Interviewer: The target is an Hpt domain-containing protein from Acidiphilium, possibly just one domain of it: MTDEPQKHAETLIRTLEDNNHPEHAARFADVLSGNLVGTALLSALRELSDTLMAGVEALDPSAVVALEDFRLSVDRHLTAGGADEPPAAP

The starting design is a 78-residue minibinder: PSEAELAGMPPAARRRVAIKKHYIQMLIYAARLRRALEDYEEAEGNGRRREELLRQIRENIREILINFRIILETIRNA

A model of the two together, with the target as the first chain:
Amino acid sequence: MTDEPQKHAETLIRTLEDNNHPEHAARFADVLSGNLVGTALLSALRELSDTLMAGVEALDPSAVVALEDFRLSVDRHLTAGGADEPPAAP
Amino acid sequence: PSEAELAGMPPAARRRVAIKKHYIQMLIYAARLRRALEDYEEAEGNGRRREELLRQIRENIREILINFRIILETIRNA
């Protein structure tokens, strides 16, 4: 319970703004400030983060780390099973 | 860049794209490694969970080293 996905989402938003990705940051902020709560909120943020992962090579290193930290925190929270995501590389 | 975009690049530009791709992968695996190390410390007293986490730690380290080796080979083949 020390790993709060919403805190990681706020860090990701600041990192995206600092690295000249204001449109991505605004999309995350809009979801955070919307009507979703709890698991629905985390799922929506996780799904939105998939669009960032699809273009991850365009992100600065600090944004890549913030993005993965956010996704790991959400996956831990939603699955309760820990890190069972297979590696992407062959 | 897409496969078509890569095919239209000079060799030096293709090498830079490959190096960046593998560097980004190293960063992703490093974040996963950091989390697994934190989980390992938190799992004191749970031997089964610690064994599973050591497996994850080894896998993340392996993936980092694979990507690093590819970067080095890309630089060497320039």
């Amino acid at each position: 319970m020390t790993d709060e996905p919403q805190k990681h989402a706020e860090t990701l938003i600041r990192t995206l703004e600092d690295n000249n990705h204001p449109e991505h940051a605004a999309r995350f902020a809009d979801v955070l400030s919307g009507n979703l709560v709890g698991t629905a909120l985390l799922s929506a943020l996780r799904e939105l983060s998939d669009t960032l992962m699809a273009g991850v090579e365009a992100l600065d290193p600090s944004a890549v780390v913030a993005l993965e930290d956010f996704r790991l925190s959400v996956d831990r929270h939603l699955t309760a099973g820990g890190a069972d995501e297979p590696p992407a590389a062959p | 860049p897409s496969e078509a975009e890569l095919a239209g690049m000079p060799p030096a530009a293709r090498r830079r794209v490959a190096i960046k791709k593998h560097y980004i992968q190293m960063l992703i695996y490093a974040a996963r490694l950091r989390r697994a190390l934190e989980d390992y410390e938190e799992a004191e007293g749970n031997g089964r969970r610690r064994e599973e986490l050591l497996r994850q730690i080894r896998e993340n380290i392996r993936e980092i080293l694979i990507n690093f080796r590819i970067i080095l080979e890309t630089i060497r083949n320039a």

Where do they meet?

Designer: The binder's second helix lies across a mostly helical site. Binder Y23, I24, L27 and I28 cover a nonpolar patch formed by target V56, P61 and V64. Further along, binder R32, R34 and R35 form salt bridges with target E68, D69 and D3, respectively. Every structure here, and every rise, fall or tie, is computed rather than measured.

Interviewer: What does L27F+R34Q do?

Designer: It ranks far lower than the start, with no reliable placement on the target. Binder L27 normally rests against target P61 and V64, where phenylalanine may be too bulky, and glutamine lacks the charge that pairs binder R34 with target D69. Either mutation could be responsible.

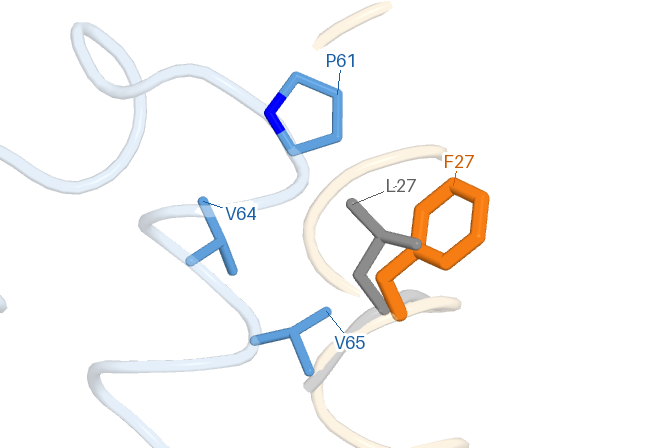
L27F is overlaid on the earlier pose near target P61, V64 and V65, with the old side chain gray, the new one orange and target residues blue. Here and below, any dashes link polar atoms that lie close in one sampled model; the description keeps to bonds found in a majority of the models.

Interviewer: And Q25R?

Designer: That ranks lower. Neither glutamine nor arginine at this second-helix position makes a lasting contact with the target, so the contacts don't explain the drop.

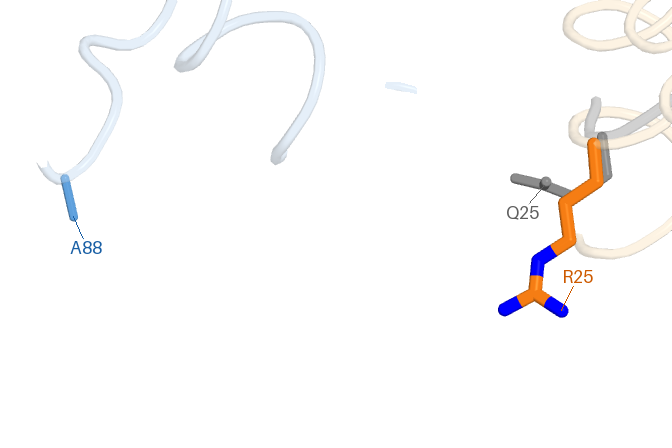
Q25R is shown with target A88.

Interviewer: How about K20Y+Y29A+E63I?

Designer: The variant ranks much lower, and its position on the target is uncertain. Of the original binder residues, only K20 engages the target, by a hydrogen bond to the E57 backbone. Losing that may matter, but the mutations at Y29 and at E63, on the third helix, could also disturb the binder's own fold.

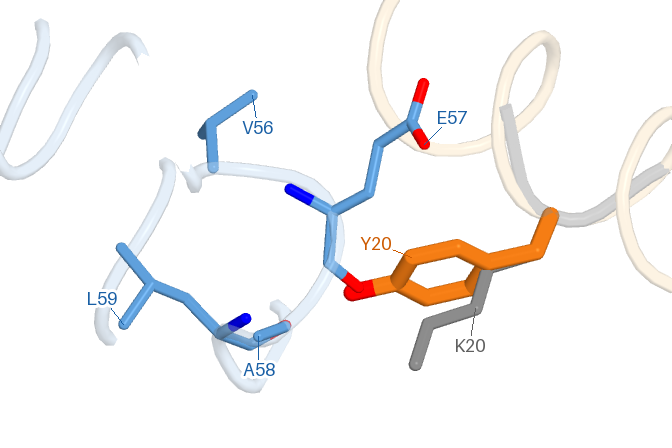
K20Y is overlaid on the earlier pose beside target V56, E57, A58 and L59.

Interviewer: What happens with R32W+R35N?

Designer: It falls far lower, without a dependable pose. Binder R32 and R35 both lean on target L72 while pairing with target E68 and D3. Arginine offers a long stem for packing and a positive tip for acids, and these neutral replacements probably cannot do both jobs.

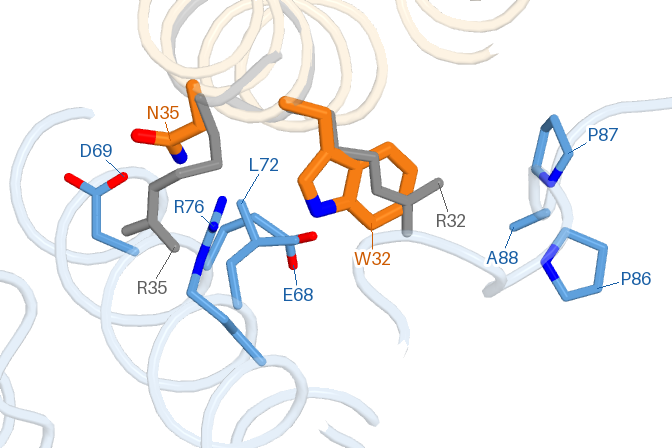
R32W+R35N is overlaid on the earlier pose near target E68, D69, L72 and R76.

Interviewer: What about E52R?

Designer: This ranks higher and becomes the working design. Binder E52, on the third helix, has no steady partner, whereas arginine forms a salt bridge with D84 in the target's C-terminal tail. Binder I28 and Y29 also gain packing against target P90, and binder R32 against target P87, although binder R35 loses its bridge to target D3. Reversing the charge plausibly helps hold the acidic tail alongside the binder.

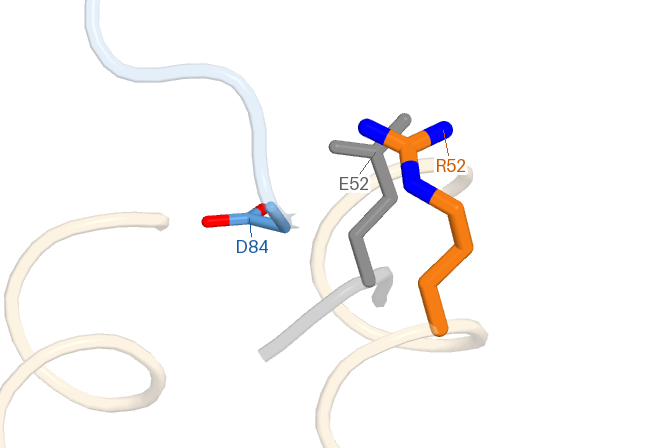
E52R is shown with target D84.

Interviewer: How does R32H+R35K+Q56E compare?

Designer: It ranks far below the working design, and no clear complex emerges. Histidine is shorter and mostly neutral, so it probably cannot copy binder R32's links to target E68 and the A88 backbone. Lysine may pack differently from binder R35 against target L72. Binder Q56 hydrogen-bonds to the backbone of target D84, where glutamate would put acid beside acid. These effects cannot be separated.

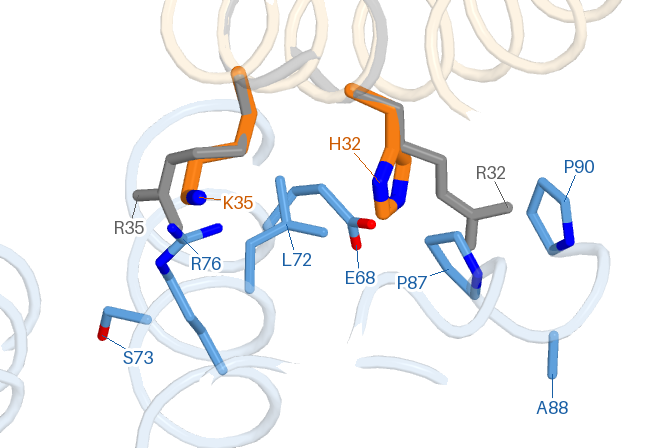
R32H+R35K is overlaid on the earlier pose near target E68, L72, P87 and A88.

Interviewer: And Q56H?

Designer: The ranking is essentially unchanged, so the working design keeps Q56. Histidine at this third-helix position preserves the hydrogen bond to the target's D84 backbone and adds packing against D84, E85 and P86, while binder I28 loses touch with target V64. Extra contacts need not improve a design.

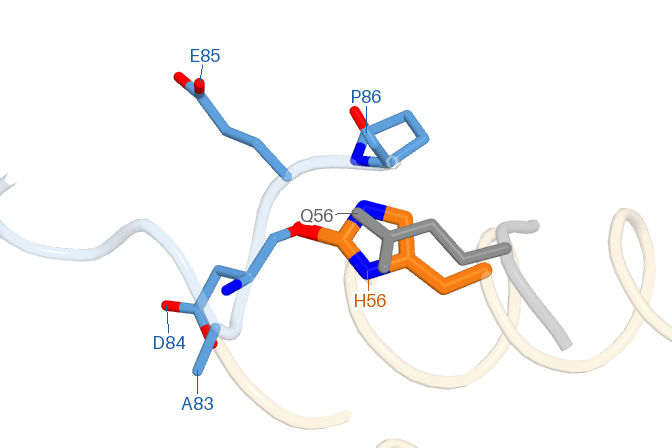
Q56H is shown with target A83, D84, E85 and P86.

Interviewer: What comes of I28F+Y29F+R32Q?

Designer: A much lower ranking, with no trustworthy pose. In the working design, binder I28 touches target V64, E68 and P90, and binder Y29 also meets that proline. Glutamine cannot keep binder R32's salt bridge to target E68, which makes it a reasonable suspect, though this variant doesn't isolate it.

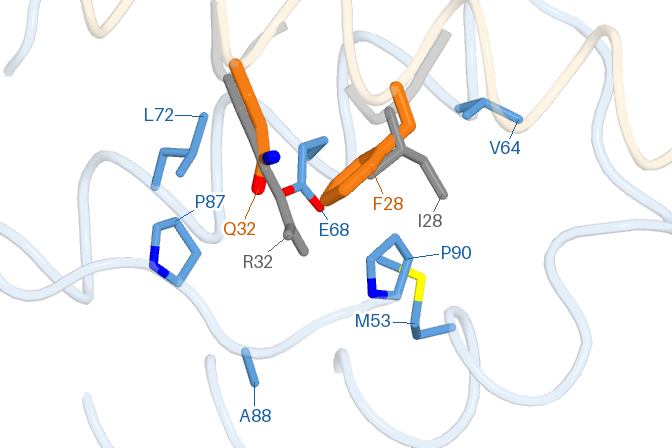
I28F+R32Q is overlaid on the earlier pose near target M53, V64, E68, L72 and P90.

Interviewer: Where does K20M+I24Y land?

Designer: Lower than the working design. Methionine gives up binder K20's hydrogen bond to the target's E57 backbone. Tyrosine keeps binder I24's contacts with target V56 and V64, adds E57, and hydrogen-bonds to the L59 backbone. Elsewhere, binder I28 loses target V64 and binder R52 loses its bridge to target D84. The larger ring may shift the binder, but the lost lysine could matter too.

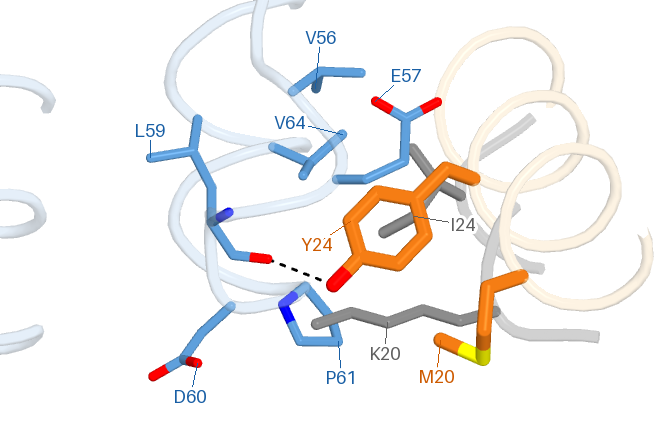
K20M+I24Y is shown with target V56, E57, L59 and V64.

Interviewer: What about K20A+I28V+R52V?

Designer: It ranks far lower and cannot be placed with confidence. Each side chain gets shorter. Alanine cannot make the hydrogen bond to target E57, valine offers less surface to target V64, E68 and P90, and R52V removes the charge that pairs with target D84. The losses may add up.

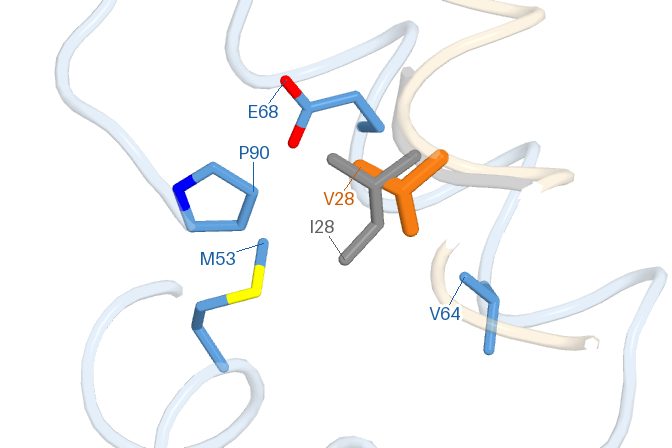
I28V is overlaid on the earlier pose near target M53, V64, E68 and P90.

Interviewer: And I28F+A31V?

Designer: The pair ranks higher, and both mutations join E52R in the working design. Binder F28 retains the contacts with target V64, E68 and P90 and also reaches M53, whose flexible, nonpolar side chain suits an aromatic ring. Binder A31 touches only target E68, while valine extends to V65 and D69 as well. The neighbours adjust: binder I24 trades target V64 for E57, and binder Y29 and R32 shift their packing from tail prolines to target A89. Fuller packing is the likely benefit, though neither mutation can be credited alone.

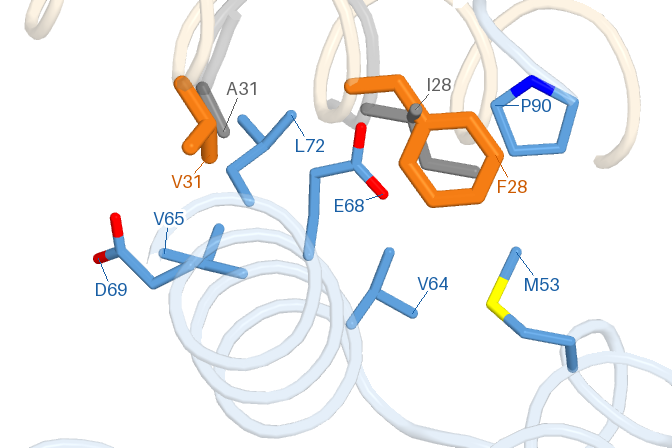
I28F+A31V is shown with target M53, V64, V65, E68, D69 and P90.

Interviewer: What does Q25I do?

Designer: It sends the ranking far lower. In the current working design, binder Q25 hydrogen-bonds to the backbone of target P90. Isoleucine's side chain cannot do that and finds no steady contact, and binder R35 also loses its packing against target L72 and S73. This suggests that a hydrogen-bond donor here now helps secure the tail's end.

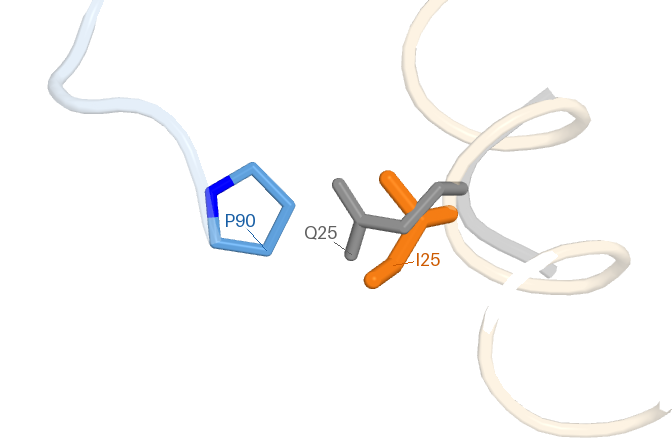
Q25I is shown with target P90.

Interviewer: How does F28W+R32E+R35K fare?

Designer: Much lower, with the binding arrangement unresolved. Tryptophan may overfill binder F28's space by target M53 and V64, and R32E would face target E68 with a like charge. Binder R35 by now bridges to target E4 and D69 and hydrogen-bonds to H8 and the D69 backbone, a network that lysine may struggle to reproduce.

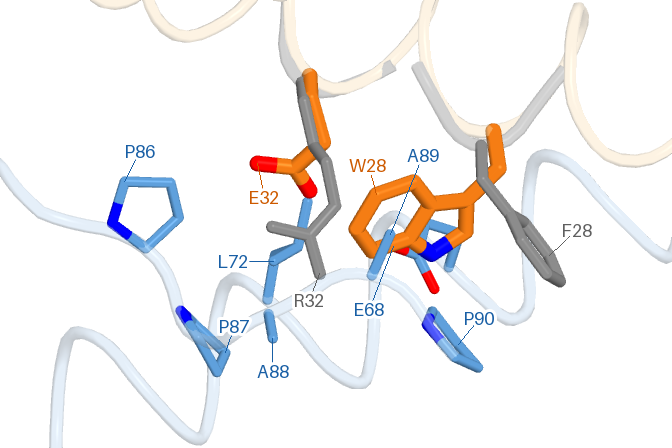
F28W+R32E is overlaid on the earlier pose near target E68, L72 and P86 through P90.

Interviewer: And L27V+R32E+R35K?

Designer: This too ranks far lower and lacks a reliable pose. Valine would shorten binder L27's reach toward target P61, V64 and V65. Since the previous variant shares R32E+R35K, suspicion falls on replacing the arginines, although that doesn't clear L27V or F28W.

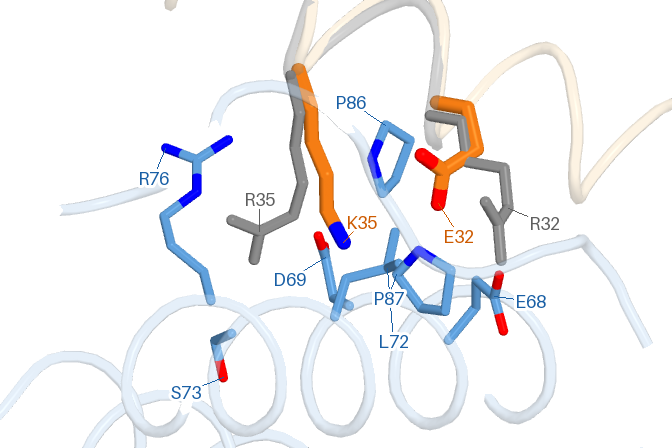
R32E+R35K is overlaid on the earlier pose near target E68, D69, L72 and S73.

Interviewer: What happens with I24E+R35I?

Designer: The ranking ends up far lower, and the binder has no well-defined placement. I24E puts a negative charge where the binder meets nonpolar V56 and acidic E57 of the target. R35I removes a positive charge from beside target E4 and D69. Both look like chemical mismatches.

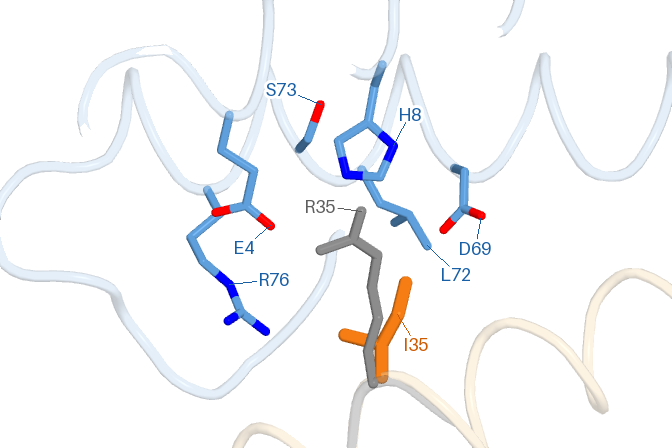
R35I is overlaid on the earlier pose near target E4, H8, D69 and L72.

Interviewer: How about Q25R+Y29F+A30G?

Designer: It ranks higher, and all three mutations are carried forward. Binder R25 keeps the hydrogen bond to the target's P90 backbone, binder F29 still rests on target A89, and binder position 30 has no steady contact before or after. Binder R35 swaps its bridge with target E4 for one with D3. These small shifts don't clearly explain the gain. Q25R alone ranks lower in the starting design, where it has no partner, so its effect may depend on the tail's position or on the accompanying mutations.

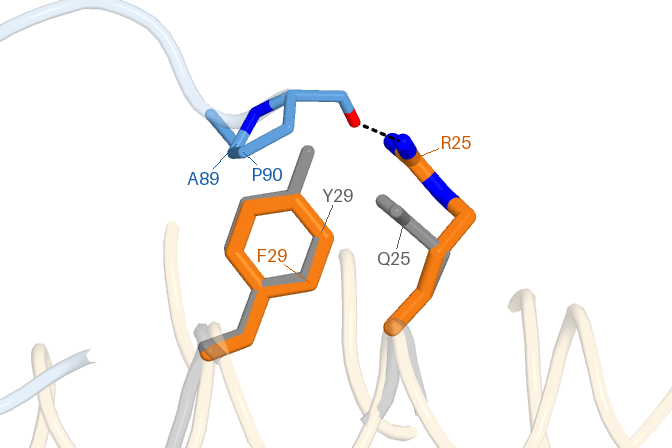
Q25R+Y29F is shown with target A89 and P90.

Interviewer: Which design is best overall?

Designer: The one carrying Q25R+I28F+Y29F+A30G+A31V+E52R, which ranks far higher than the start and has a confidently predicted interface: PSEAELAGMPPAARRRVAIKKHYIRMLFFGVRLRRALEDYEEAEGNGRRRERLLRQIRENIREILINFRIILETIRNA

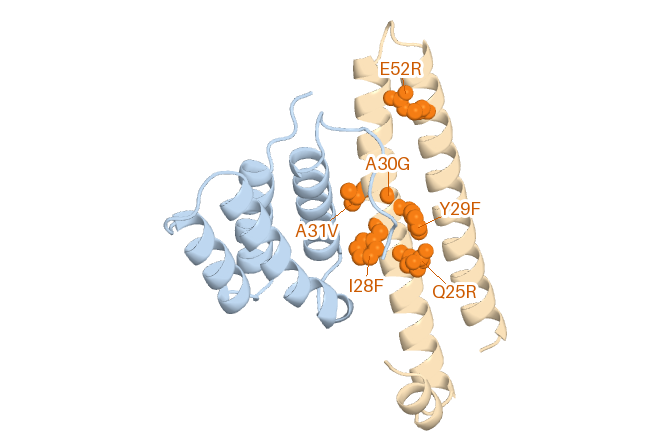
The whole final complex is shown with the target pale blue, the binder pale orange and side chains that differ from the start as orange spheres.

Interviewer: So what does this target want from a binder?

Designer: The predictions favor a helix with a nonpolar stretch followed by a positive one. Binder Y23, I24, L27, F28 and V31 cover target M53, V56, P61, V64 and V65, with phenylalanine at 28 and valine at 31 favored as a pair. Arginines at binder 32, 34 and 35 then meet target E68, D69 and D3.

They also favor holding the target's tail, with arginine at binder 52 for target D84, a hydrogen-bond donor at binder 25 for target P90, and a ring at binder 29 against target A89.

They disfavor isoleucine at binder 25 and every variant that replaces an interface arginine, even with lysine. Variants that replace binder K20, I24 or L27 also rank lower. Apart from Q25I, these warnings come from combined mutations, so the cost at each position remains an inference.